Client: The target is a DUF2695 domain-containing protein from Cytophagales: MASKEDKQKRKQLLQEFKDKEQEAKSAQMPISKAELKDLFVHLDSSLQEEDCDDSLTLTEAFLLERHLPVDQTKAWLAQYGGYCDCEVLANVEDEFPKII

The starting minibinder is: QLIIIVKLLKKYAHRRDFEARRYYKYNKERYGGEEYEEEYNRMRLFYIRLIIILRIIEKILLQ

A model of the two together, with the target as the first chain:
Amino acid sequence: MASKEDKQKRKQLLQEFKDKEQEAKSAQMPISKAELKDLFVHLDSSLQEEDCDDSLTLTEAFLLERHLPVDQTKAWLAQYGGYCDCEVLANVEDEFPKII
Amino acid sequence: QLIIIVKLLKKYAHRRDFEARRYYKYNKERYGGEEYEEEYNRMRLFYIRLIIILRIIEKILLQ
């Protein structure tokens, strides 16, 4: 009926808004989704053997090795609470499915 | 000096936070994870707060 169709329209509009918001966030991402996934895998492996030094040392090394934009990527990570290598895993990885 | 101790405590706190996250993810993948979520959240909050406090202390010591 009209009430059921109104609920459906509201839900669709909310989803369209969320989709556009996620597209805007993903569009600001300076590296690809595949490169971000590779970064997470690299950090998880590296931190098993090395301690985090409360900075993005391992992240920066990864970006330099792959010739990726260092300053832009560090700025993007900081938007999601990634100020050190541990925080990239704990804070930014959790946001990854929403951003994609 | 105190700055060295603060840096060592920060490394310890990061190590513990990283290990707690891996332990939680391992149990979530194998056993569903719901029973471990509260314990994990308590541990994460403790170490995150400790890291923030240690960052502040380090800034004061480096002035």
């Amino acid at each position: 009926m009209a009430s059921k169709e109104d609920k459906q329209k509201r839900k669709q509009l909310l989803q369209e808004f969320k989709d556009k918001e996620q597209e805007a966030k993903s569009a600001q991402m300076p590296i690809s989704k595949a490169e971000l996934k590779d970064l997470f895998v690299h950090l998880d492996s590296s931190l098993q053997e090395e301690d985090c030094d409360d900075s993005l040392t391992l992240t920066e090394a990864f970006l330099l090795e792959r010739h990726l934009p260092v300053d832009q990527t560090k700025a993007w990570l900081a938007q999601y609470g990634g100020y050190c290598d541990c925080e990239v895993l704990a804070n930014v990885e959790d946001e990854f499915p929403k951003i994609i | 000096q105190l700055i060295i101790i603060v840096k060592l405590l920060k490394k310890y706190a990061h190590r513990r936070d990283f290990e707690a996250r891996r332990y939680y993810k391992y149990n979530k993948e194998r056993y569903g994870g719901e029973e471990y979520e509260e314990e994990y959240n308590r541990m994460r909050l403790f170490y995150i707060r400790l890291i923030i406090i240690l960052r502040i202390i380090e800034k004061i010591l480096l002035q």

Consultant: Every structure and outcome here is a computer prediction, with nothing measured in a lab.

Client: What happens with glutamate in place of the binder's Lys10 and tryptophan in place of its Arg21?

Consultant: Predicted binding is much weaker, with no reliable pose. Lys10 forms a salt bridge with target Asp54, and Arg21 with target Glu93 and Asp94. Losing both positive charges, and adding a negative one, probably suits this acidic surface poorly.

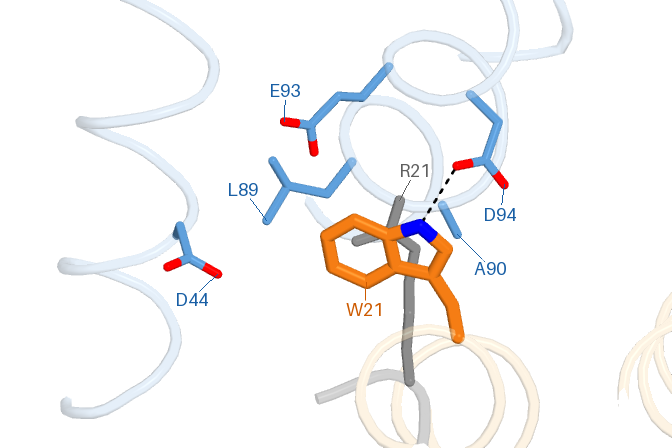
Tryptophan in place of Arg21 near Leu89, Glu93 and Asp94, with the old side chain gray, the new one orange and target residues blue. Each close-up shows one of several predicted models, with close polar atoms joined by dashes; the description keeps to bonds found in a majority of the models.

Client: And lysine in place of Phe18, with histidine in place of Arg22?

Consultant: This mutant is predicted to bind much more weakly, and its position is uncertain. It gives up Phe18's packing against target Leu47 and Leu89, and Arg22's salt bridge to target Asp44. Either could matter.

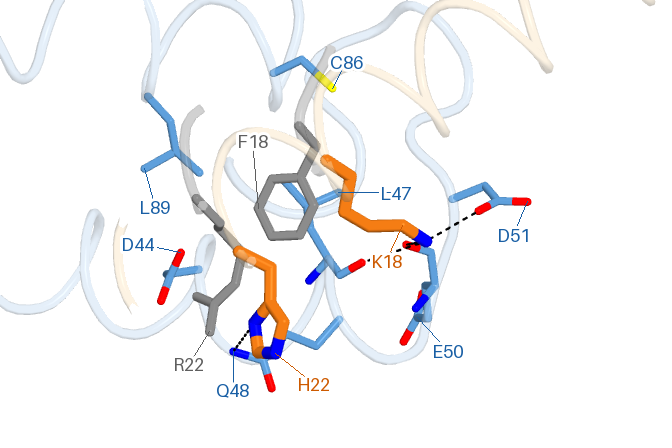
Lysine at 18 and histidine at 22, near Asp44, Leu47 and Leu89.

Client: What about arginine in place of Phe18 and tyrosine in place of Arg22?

Consultant: Predicted binding is weaker. The same aromatic ring and salt bridge go, and without a dependable pose I cannot say what replaces them.

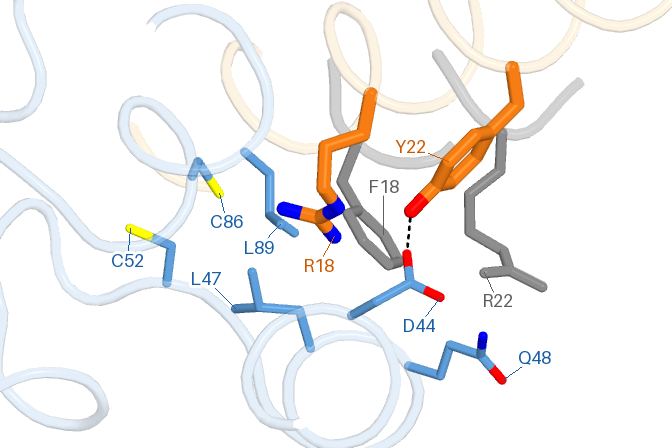
Arginine at 18 and tyrosine at 22, near Asp44, Leu47 and Gln48.

Client: Phenylalanine in place of Lys10, and lysine in place of Arg44?

Consultant: Expect weaker binding, with the pose unresolved. Phenylalanine cannot pair with target Asp54, and the shorter lysine may miss Arg44's hydrogen bonds to target Asn91 and the Ala90 backbone.

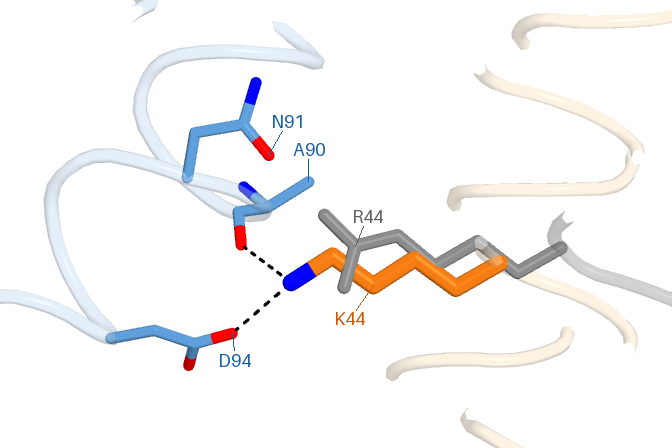
Lysine in place of Arg44, near Ala90 and Asn91.

Client: How about glutamine in place of Arg15 and leucine in place of Lys25?

Consultant: Predicted binding weakens sharply, and no convincing pose emerges. The original residues pair with target Asp51 and Glu93 respectively, and neutral replacements cannot make those salt bridges.

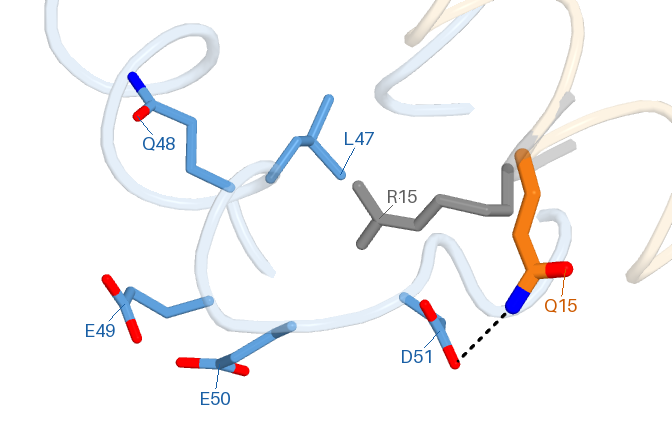
Glutamine in place of Arg15, near Leu47, Glu50 and Asp51.

Client: Suppose we put phenylalanine in place of Asp17 and tyrosine in place of Arg22.

Consultant: Predicted binding is much stronger, and this becomes the baseline. Asp17 only grazes target Ala90, whereas Phe17 rests against Cys86, Leu89 and Ala90. Covering that nonpolar patch while removing a negative charge plausibly helps, though the changes come together. Tyr22 just brushes target Gln48, and binder Arg21 takes over the salt bridge to Asp44.

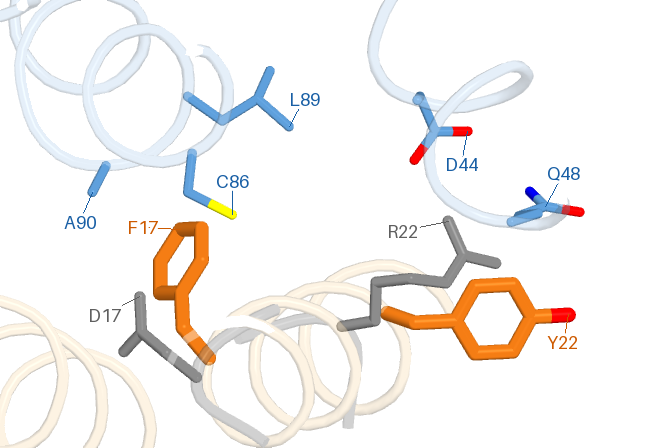
Phenylalanine at 17 and tyrosine at 22, near Gln48, Cys86, Leu89 and Ala90.

Client: From there, arginine in place of Phe17 and phenylalanine in place of Ile48?

Consultant: The prediction is much weaker binding. Arg17 gains a salt bridge to target Glu87 but leaves Cys86 and Leu89, while Phe48 loses isoleucine's packing on target Ala90. An extra charge pair apparently cannot replace that nonpolar contact.

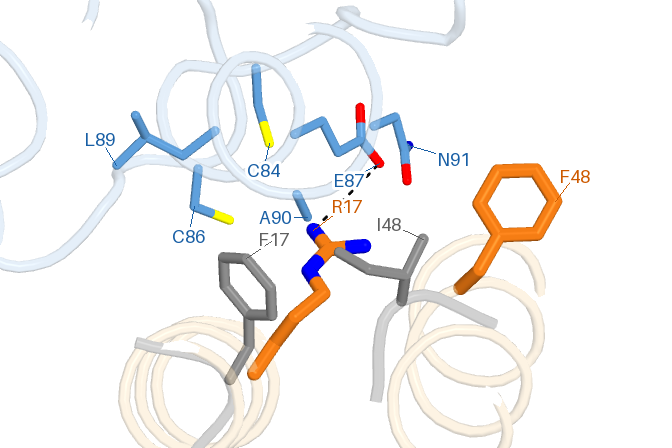
Arginine at 17 and phenylalanine at 48, near Cys86, Glu87 and Ala90.

Client: Phenylalanine in place of Arg44, with histidine in place of Ile52?

Consultant: Predicted binding is far weaker. Arg44 holds the target's Ala90 backbone and Asp94, while Phe44 makes no lasting contact. His52 adds a hydrogen bond to target Glu87, seemingly too little to compensate.

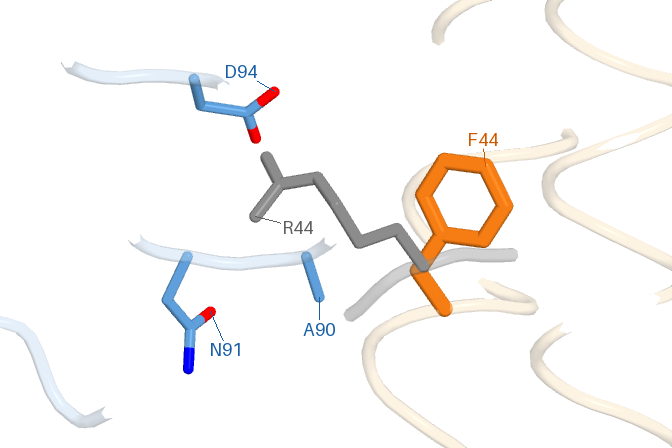
Phenylalanine in place of Arg44, near Ala90 and Asp94.

Client: What of tyrosine in place of Lys10 and leucine in place of Arg55?

Consultant: Much weaker binding is predicted, without a trustworthy pose. Both original residues pair with target Asp54, and Arg55 also with Glu87. Removing them may leave nearby binder Glu58 repelling Asp54 unopposed.

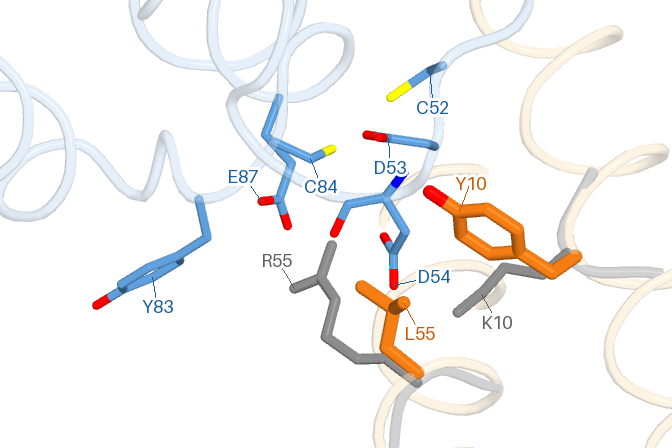
Tyrosine at 10 and leucine at 55, laid onto the earlier pose near Asp54 and Glu87.

Client: Asparagine in place of Arg21, and glutamate in place of Tyr22?

Consultant: Predicted binding weakens. Arg21 bridges target Asp44 and Glu93 and lies against Leu89, which the short asparagine hardly reaches. Glu22 also sets a negative charge beside Asp44, probably an added penalty.

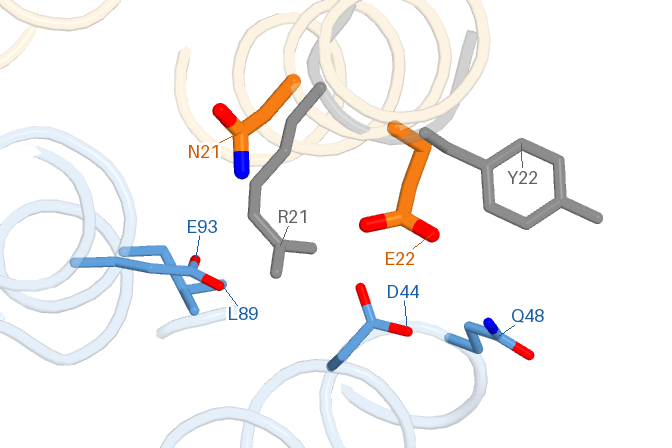
Asparagine at 21 and glutamate at 22, near Asp44, Leu89 and Glu93.

Client: And methionine in place of His14, with phenylalanine in place of Ile48?

Consultant: Binding is predicted to be much weaker, and the placement is unclear. His14 nestles against target Cys52 and Cys86 and hydrogen-bonds to Asp54, a bond methionine cannot supply. Phe48, which replaces a contact with target Ala90, could also be responsible.

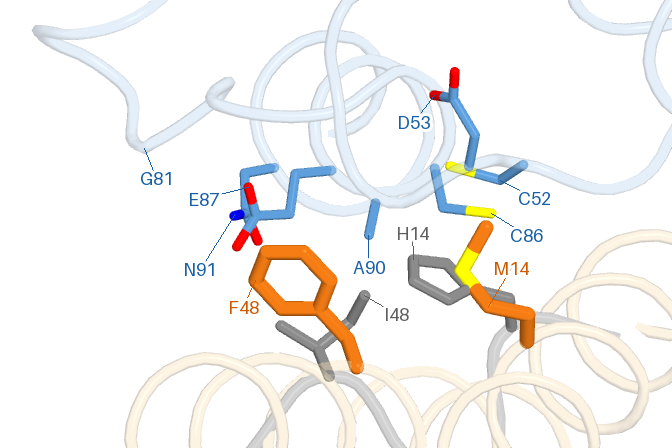
Methionine at 14 and phenylalanine at 48, laid onto the earlier pose near Cys52, Cys86 and Ala90.

Client: Histidine in place of Phe18, and asparagine in place of Tyr22?

Consultant: That gives weaker predicted binding. His18 hydrogen-bonds to the target's Leu47 backbone and Asn22 to its Gln48, but Phe18's packing on Asp44, Gln48 and Leu89 disappears. The new bonds apparently do not repay that loss.

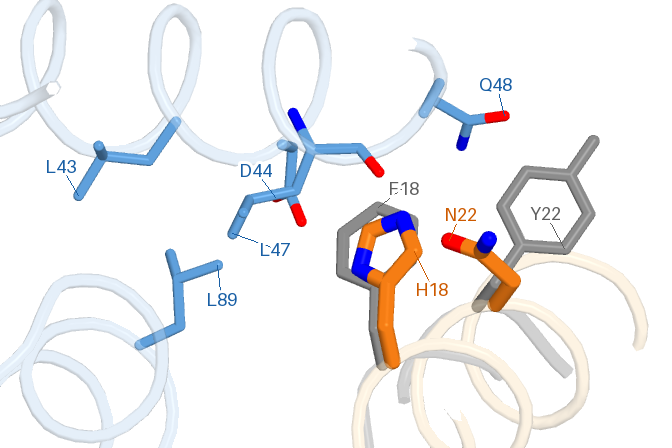
Histidine at 18 and asparagine at 22, near Leu47, Gln48 and Leu89.

Client: What about arginine in place of both Phe18 and Ile48?

Consultant: Predicted binding is stronger, making this the new baseline. Arg18 packs against target Leu47 and Cys86, hydrogen-bonds to the Leu47 backbone and pairs with Asp51. Arg48 contacts target Asn91 instead of Ala90, and binder Tyr47 gains contact with Cys86. Arg18 appeared earlier in a mutant predicted to bind more weakly, so it may depend on Phe17 or Arg48.

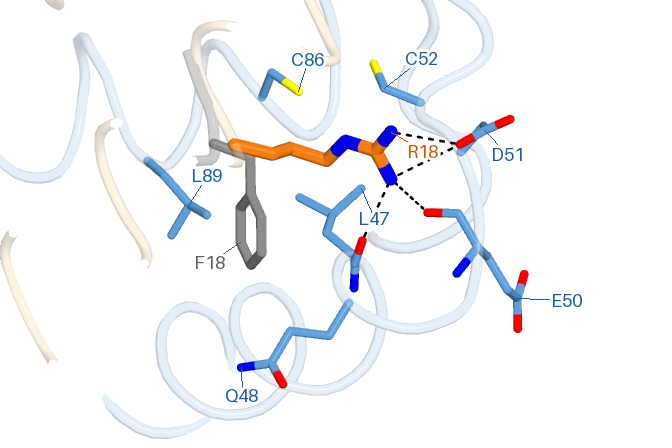
Arginine in place of Phe18, near Leu47, Asp51 and Cys86.

Client: Tryptophan in place of His14, with phenylalanine in place of Ile51?

Consultant: Predicted binding becomes far weaker, and no credible pose remains. His14 sits by the target's cysteines and Ile51 against its Glu87, so larger rings may crowd either site.

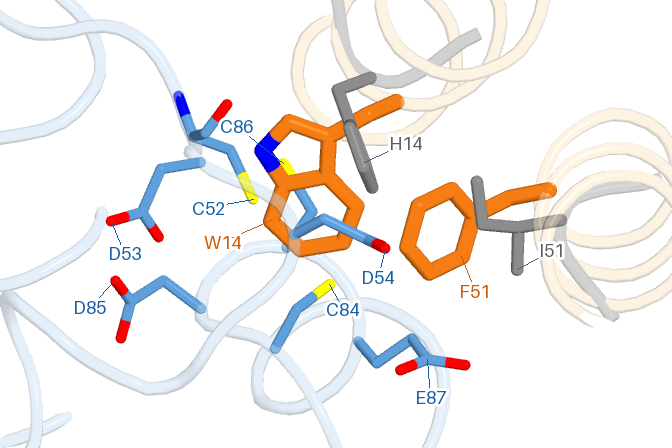
Tryptophan at 14 and phenylalanine at 51, laid onto the earlier pose near Cys52, Cys86 and Glu87.

Client: Isoleucine in place of Tyr22, and lysine in place of Arg48?

Consultant: Predicted binding is about the same, so the baseline stays. Ile22 sits more closely against target Gln48, and Lys48 keeps both the positive charge and the contact with target Asn91.

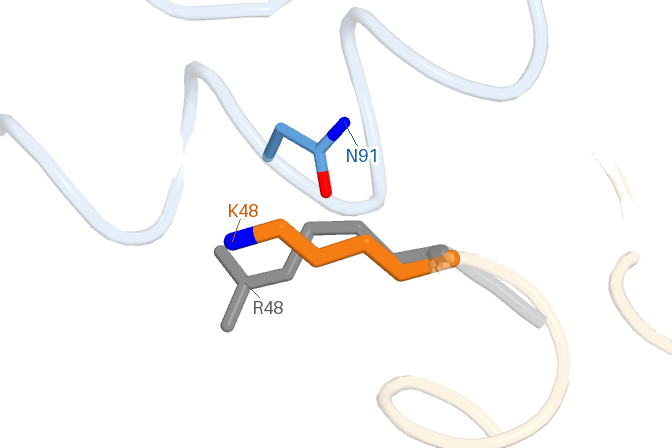
Lysine in place of Arg48, near Asn91.

Client: How about histidine in place of both Arg15 and Arg55?

Consultant: The mutant is expected to bind much more weakly, with no settled pose. Histidine is shorter and mostly neutral, so it probably cannot sustain Arg15's salt bridge to target Asp51 or Arg55's to Asp54 and Glu87.

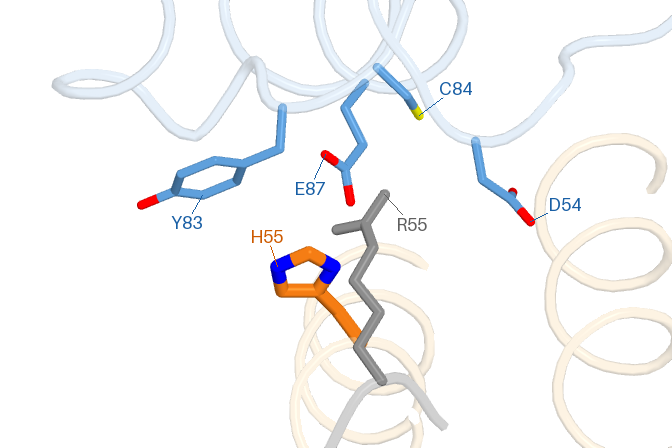
Histidine in place of Arg55, near Asp54 and Glu87.

Client: Isoleucine in place of Leu9, with arginine in place of Tyr22?

Consultant: Predicted binding hardly shifts, and neither change is kept. Position 9 has no steady target contact either way, and Arg22, like tyrosine, only skims target Gln48.

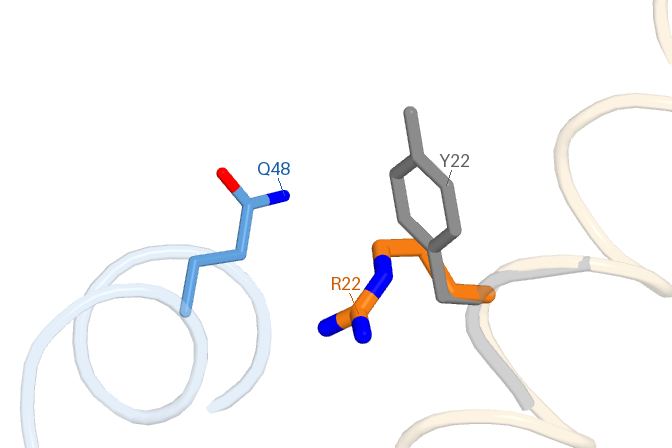
Arginine in place of Tyr22, near Gln48.

Client: Leucine in place of Arg15, and isoleucine in place of Tyr47?

Consultant: Predicted binding is much weaker. Leu15 loses the salt bridge to target Asp51, and Ile47 loses tyrosine's packing on target Cys86, Glu87 and Ala90. Binder Lys11 pairs with Asp51 instead, apparently without making up the difference.

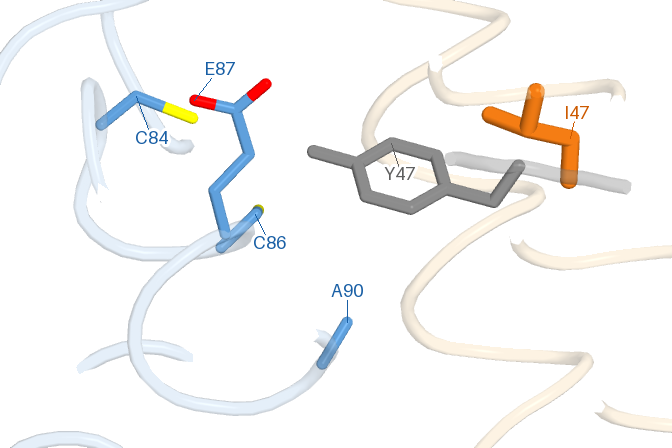
Isoleucine in place of Tyr47, near Cys86, Glu87 and Ala90.

Client: Which design is best overall?

Consultant: The one carrying Phe17, Arg18, Tyr22 and Arg48, whose predicted binding is much stronger than the starting design's: QLIIIVKLLKKYAHRRFREARYYYKYNKERYGGEEYEEEYNRMRLFYRRLIIILRIIEKILLQ

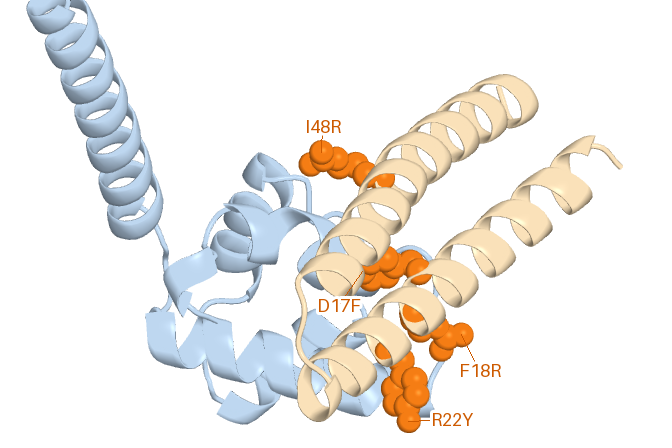
The final complex, with the target pale blue, the binder pale orange and changed side chains as orange spheres.

Client: So what does this target want from a binder?

Consultant: The predictions favor nonpolar packing surrounded by positive charge, though paired changes leave individual contributions uncertain. Aromatic binder residues Phe17 and Tyr47 cover the target patch around Cys86 and Ala90, while the compact His14 fits by Cys52 and hydrogen-bonds to Asp54.

Around them, long basic side chains meet the target's acids: Lys10 and Arg55 at Asp54, Arg55 also at Glu87, Arg15 and Arg18 at Asp51, Arg21 and Lys25 at Asp44, Arg21 also at Glu93, and Arg44 at Asp94. Binder position 48 accepts arginine or lysine, and 22 tolerates tyrosine, isoleucine or arginine.

The predictions argue against neutralizing those salt bridges, placing acids beside the target's own, trading away the rings at 17 and 47, or introducing bulky aromatics at 14, 48 or 51.